How can a small helical protein grip a surface where greasy side chains lie among charged groups and exposed backbone? Covering the first is favourable, but burying the others costs them their water. The target here is a polymerase beta nucleotidyltransferase domain-containing protein from the Patescibacteria group, and the binder is a 75-residue minibinder. All structures and effects come from computation, not experiment.

Target sequence: MKTNPLSKYQDKISELAQKHHISYLALFGSHARGEAKQDSDIDLLVDFKRTPDLIELYDAEQDYARLLKKDLDFVTVGGLNKYIKPYILPDLITLYGTRPTSIS

Starting binder: PPFYGLEEWEEVIKIVSRTKFGPKGEAIVERMKKVFAELKAVEASGEDIELLYRLMEELYELYIELKREVARERQ

In silico complex, binder last:
């Protein structure tokens, strides 16, 4: 079982996910692999209950950036193409919700 | 920039099309839709790889410009 490096934020992560209608949120990249440096960006894979508009996406990104004290951009599940999935999917650490079947 | 394919750009187009912008943002969205339509036609033909990459770059630059517009309005 992979260790969740953001476990101390779990209550707030869940609260923001509910606020923004997120169905799935996962950590990937250097933070998920335990290789992050102090200035590493946080990589988050996100799926929403319904397609957001760009303002909703921005607001969610900013709320998580403020919580985690890092700049970040979401990568949406729909924004994963077949070329990058093999490099992202093995590292996923679920932060909230249920992993979509499209990336199972 | 990420390697977005047609399906990924189609999702981006859905997201930006649902968004209410002022006149500048709406003009960018309309440009993105035109560029995406051309991208689909060029990709389907398979005949002009340089144009394909140029259209992908333009689409990405427009998307980044649109994200800057959102950031400006939210500050």

Each design is compared with the parent sequence, the best so far. Changes are carried forward only where stated.

## Design 1

How does changing binder Phe3 to Gln affect the bound state?

Prediction: It is essentially unaltered. This residue, in the N-terminal loop, hydrogen-bonds to target Asn81 through its backbone, which Gln does equally well.

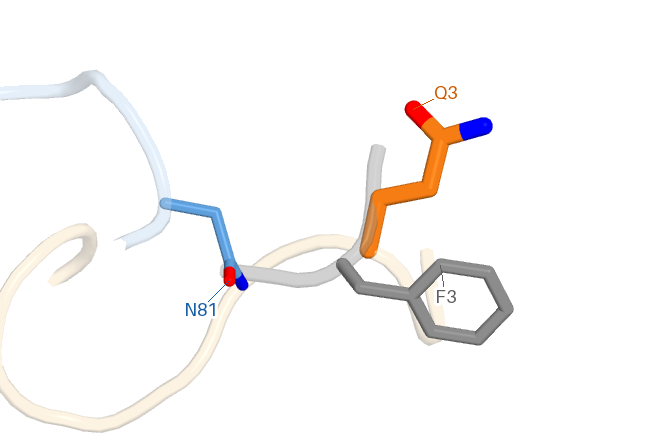
Phe3 to Gln beside target Asn81, with the old side chain gray, the new one orange and target residues blue, as in all close-ups. In every panel, a dashed line is a polar contact in that particular model; the text follows the consensus of the predictions, so the two can differ.

## Design 2

Is binding gained or reduced with Lys67 to Asp?

Prediction: Greatly reduced. In helix 3, Lys67 rests against target Leu54; with Asp, no reliable pose emerges. A short carboxylate probably suits neither that leucine nor the acidic surface nearby.

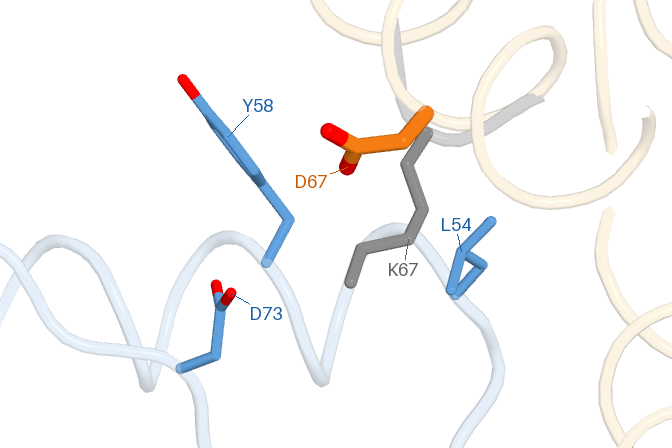
Lys67 to Asp, overlaid on the parent's pose, with target Leu54, Tyr58 and Asp73.

## Design 3

Does the binder bind better with Thr19 to His?

Prediction: No, far worse. From its loop, Thr19 touches target Asp53, Leu54 and Ile55 and hydrogen-bonds to the Leu54 backbone. The His variant cannot be placed confidently, perhaps because a ring is too bulky for this close fit.

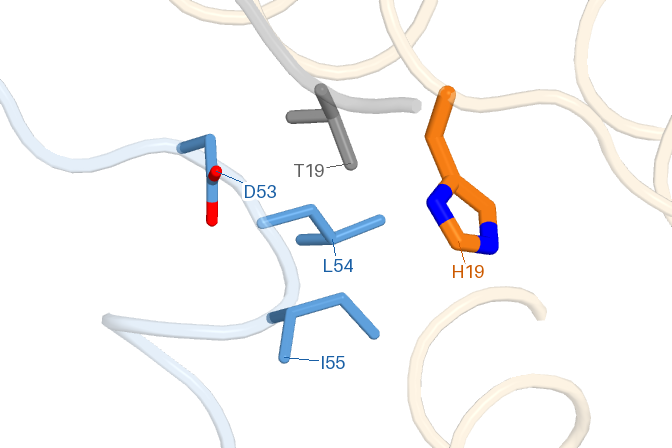
Thr19 to His with target Asp53, Leu54 and Ile55.

## Design 4

Does binding get worse or better with Arg18 to His?

Prediction: Most likely neither. Arg18, in helix 1, lies against target Thr51 and Asp53 and hydrogen-bonds to the Thr51 backbone. His keeps only the Asp53 contact, and binder Lys67 leaves target Leu54, apparently at little net cost.

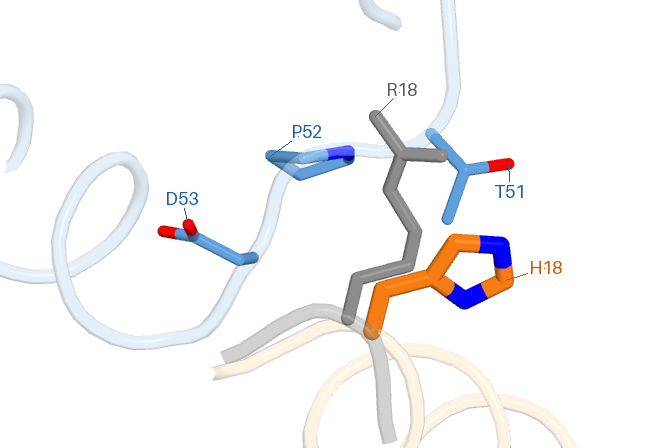
Arg18 to His with target Thr51, Pro52 and Asp53.

## Design 5

If we change Glu11 to Val and Phe21 to Trp, do we lose affinity?

Prediction: No, we gain it. Position 11 in helix 1 still meets target Gly78, and loop position 21 still meets Leu54, though binder Leu66 loses touch with that leucine. Shedding a charge or enlarging the ring could help, but their effects cannot be separated. Both changes enter the parent sequence.

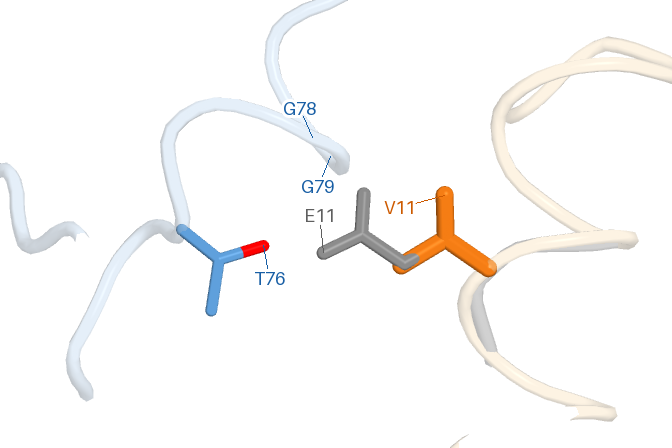
Glu11 to Val with target Thr76, Gly78 and Gly79.

## Design 6

What does Ile15 to Trp do to the bound state?

Prediction: It is strongly destabilised. Ile15, in helix 1, nestles against target Asp53 and Leu54. Trp yields no dependable pose, suggesting too little room for an indole.

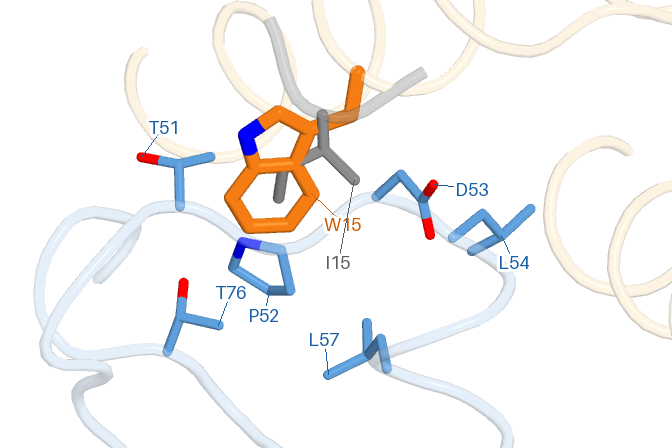
Ile15 to Trp with target Thr51 through Leu54, Leu57 and Thr76.

## Design 7

Is binding gained or reduced with Arg74 to Glu?

Prediction: Sharply reduced. At the end of helix 3, Arg74 lies along target Ile55 and Tyr58 and forms a salt bridge with Asp59. Glu leaves the pose uncertain, plausibly because it cannot pair with that aspartate and may repel it.

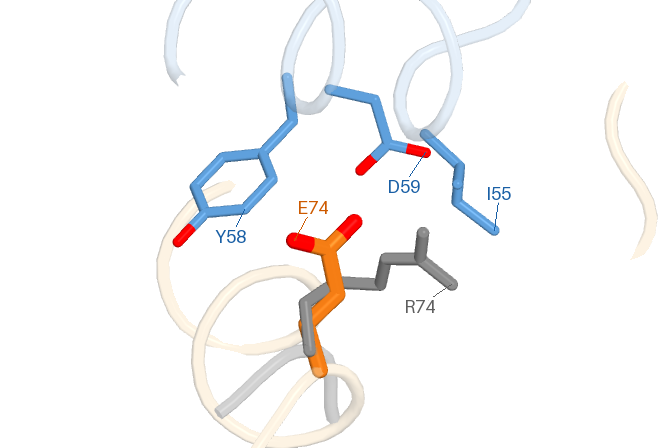
Arg74 to Glu, overlaid on the parent's pose, with target Ile55, Tyr58 and Asp59.

## Design 8

Does the binder bind better with Arg18 to Lys?

Prediction: No, about the same. Lys preserves the hydrogen bond to the target's Thr51 backbone and the packing with Thr51 and Asp53. Its charge comes close to target Arg50 without an evident penalty.

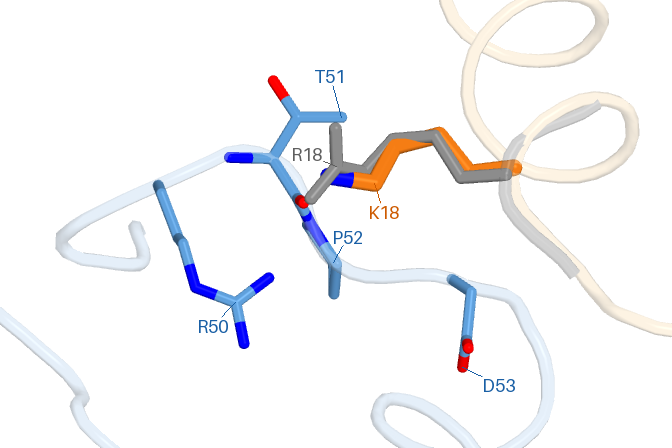
Arg18 to Lys with target Arg50, Thr51, Pro52 and Asp53.

## Design 9

Does binding get worse or better with Val70 to Ala?

Prediction: Much worse, most likely. Val70 in helix 3 contacts target Leu54, Ile55 and Tyr58 at once. Ala gives no convincing complex, presumably because one methyl group cannot fill this hydrophobic space.

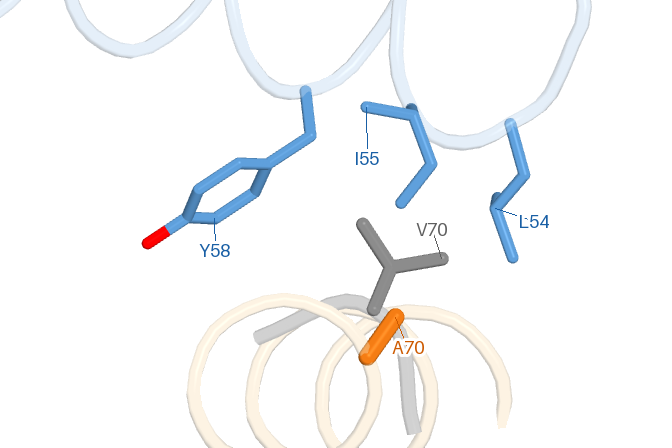
Val70 to Ala with target Leu54, Ile55 and Tyr58.

## Design 10

If we change Arg18 to Asn, do we lose affinity?

Prediction: Yes, affinity falls. Asn gives up target Thr51, hydrogen bond included, and touches only Asp53. His did likewise without harm, so these contacts alone do not explain the difference.

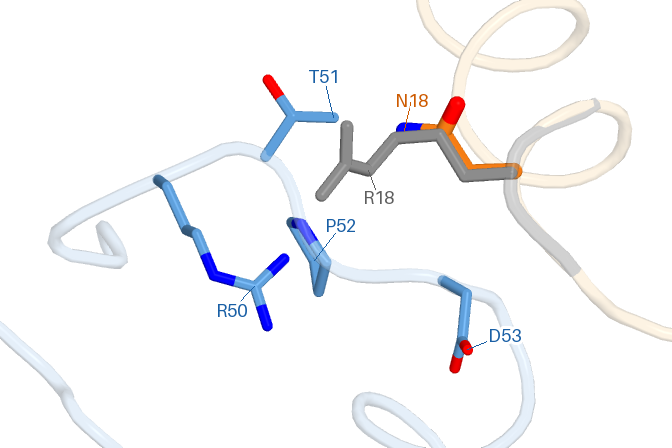
Arg18 to Asn with target Arg50, Thr51, Pro52 and Asp53.

## Design 11

How would you characterise the impact of Arg74 to Met on the bound state?

Prediction: It is greatly destabilised. Met could in principle cover target Ile55 and Tyr58, but cannot form a salt bridge with Asp59, and no trustworthy pose results. Together with the Glu variant, this suggests that the positive charge matters.

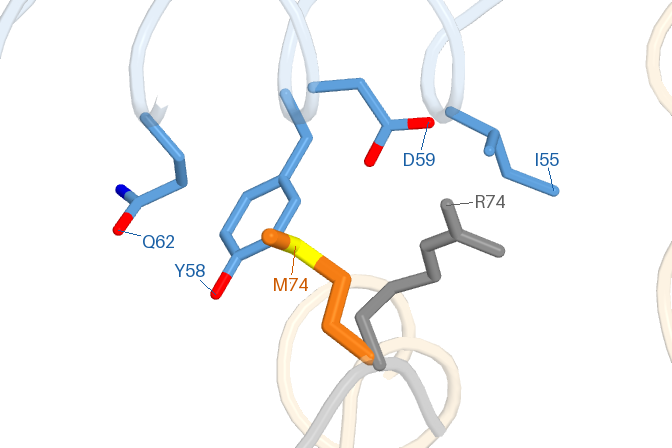
Arg74 to Met, overlaid on the parent's pose, with target Ile55, Tyr58, Asp59 and Gln62.

## Design 12

Is binding gained or reduced with Tyr63 to Thr?

Prediction: Greatly reduced. Tyr63 reaches from helix 3 to target Leu54, whereas Thr makes no lasting target contact. Binder Ile15 picks up target Leu57, and binder Arg18 loses Asp53. The large ring probably helps enclose Leu54.

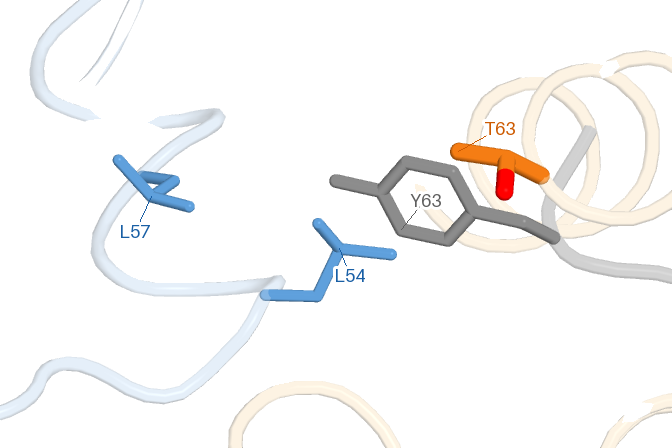
Tyr63 to Thr with target Leu54 and Leu57.

## Design 13

Does the binder bind better with Glu8 to Gln?

Prediction: Yes, far better. In helix 1, Glu8 touches target Gly79 and Asn81. With Gln the pose shifts: it packs against Val75, Thr76 and Gly79, hydrogen-bonds to both the side chain and backbone of Thr76, and forms a backbone-to-backbone bond with Gly79. Binder Tyr4 now bonds to the target's Phe74 backbone and touches Val75, while binder Glu7 meets Gly79.

An amide can donate hydrogen bonds as well as accept them, and is easier to bury than a carboxylate, which may explain the gain. Gln8 joins the parent sequence.

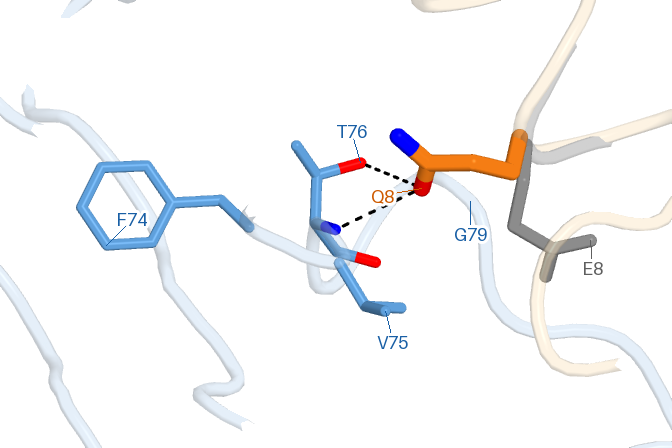
Glu8 to Gln, with the old binder overlaid on the new pose, beside target Phe74, Val75, Thr76 and Gly79.

## Design 14

Does binding get worse or better with Phe3 to Trp?

Prediction: Better, most likely. In the shifted pose, Phe3 contacts target Phe28 and Ile88. Trp keeps both, adds Val75, Ile84 and Tyr87, and hydrogen-bonds to Asp43; binder Val11 also gains contact with target Gly78. The indole seems to fill this hydrophobic patch while offering its NH to the acid. Trp3 is carried forward.

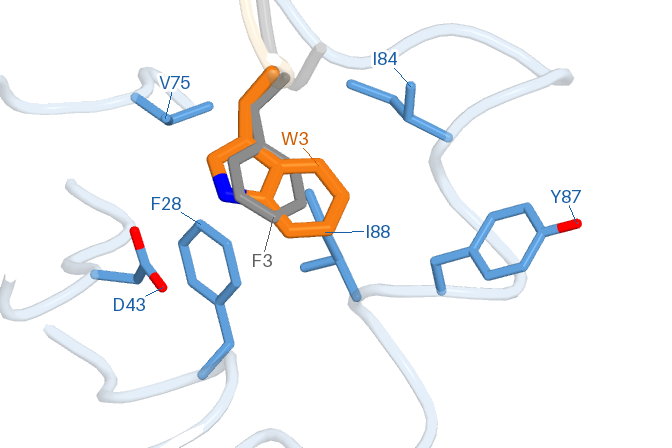
Phe3 to Trp with target Phe28, Asp43, Val75, Ile84, Tyr87 and Ile88.

## Design 15

If we change Gln8 to Lys and Val11 to Leu, do we lose affinity?

Prediction: Yes, it falls steeply. Lys8 loses the hydrogen bonds to target Thr76 and Gly79 and only grazes Gly79, while Leu11 keeps valine's contacts with Thr76 and Gly78. Binder Trp3 loses target Phe28, Val75 and Asp43. New contacts from binder Lys14 to Thr51 and Arg74 to Ile55 do not compensate. Position 8 looks the likelier cause, but the changes are not tested separately.

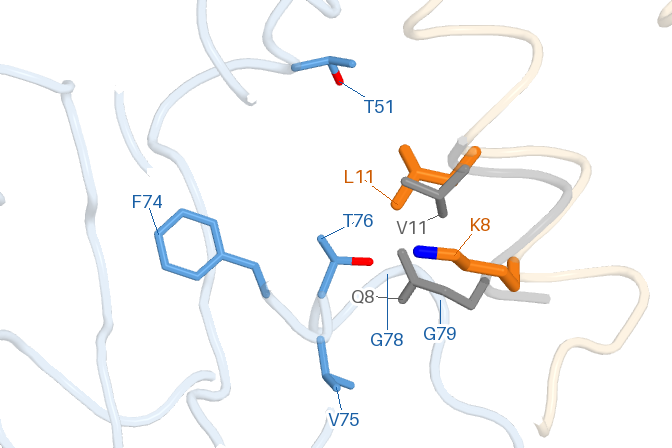
Gln8 to Lys and Val11 to Leu with target Thr51, Phe74, Val75, Thr76, Gly78 and Gly79.

## Design 16

How does Gln8 to Leu affect the bound state?

Prediction: It is strongly destabilised. Leu retains the packing and backbone bond with target Gly79 but loses both bonds to Thr76. Also gone are the bonds from binder Trp3 to Asp43 and Tyr4 to Phe74, and the Ile15 contact with Leu57. The amide thus appears to position its neighbours too.

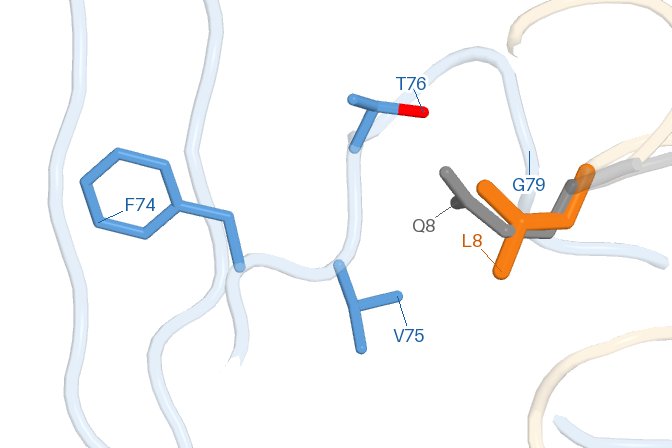
Gln8 to Leu with target Phe74, Val75, Thr76 and Gly79.

## What the target asks of a binder

Design 14 is the best overall, predicted to bind far better than the starting binder. It carries Phe3 to Trp, Glu8 to Gln, Glu11 to Val and Phe21 to Trp.

Final binder: PPWYGLEQWEVVIKIVSRTKWGPKGEAIVERMKKVFAELKAVEASGEDIELLYRLMEELYELYIELKREVARERQ

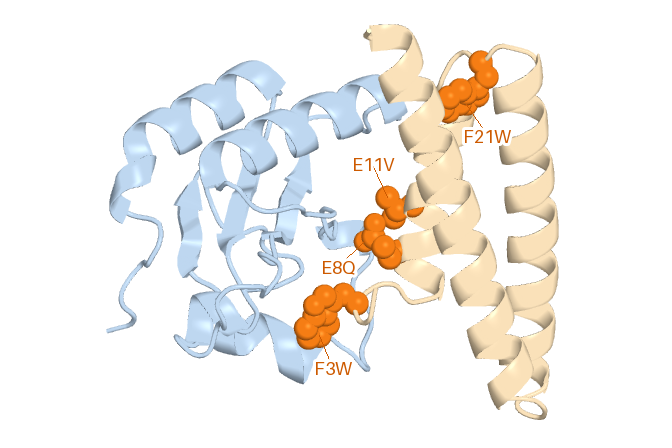
The final complex, with the target pale blue, the binder pale orange and side chains that differ from the start as orange spheres.

The predictions favor a snug enclosure of target Leu54 and its neighbours by binder Ile15, Thr19, Tyr63 and Val70. Avoid bulky rings at 15 and 19, and smaller side chains at 63 and 70. Val11 and Trp21 are favored as a pair.

They also favor positive charges on helix 3: Arg74 pairs with target Asp59, and in the final model Lys67 pairs with Glu61 and Asp73. Avoid acids at either position, and Met at 74. Position 18 is more forgiving, accepting Arg, Lys or His, though Asn is disfavored.

Near the binder's N-terminus, the predictions favor Trp3, which covers the target's Phe28 and Ile88 patch and bonds to Asp43, and a neutral amide, Gln8, to hydrogen-bond with Thr76. Avoid Glu or Leu at position 8, and Lys8 combined with Leu11.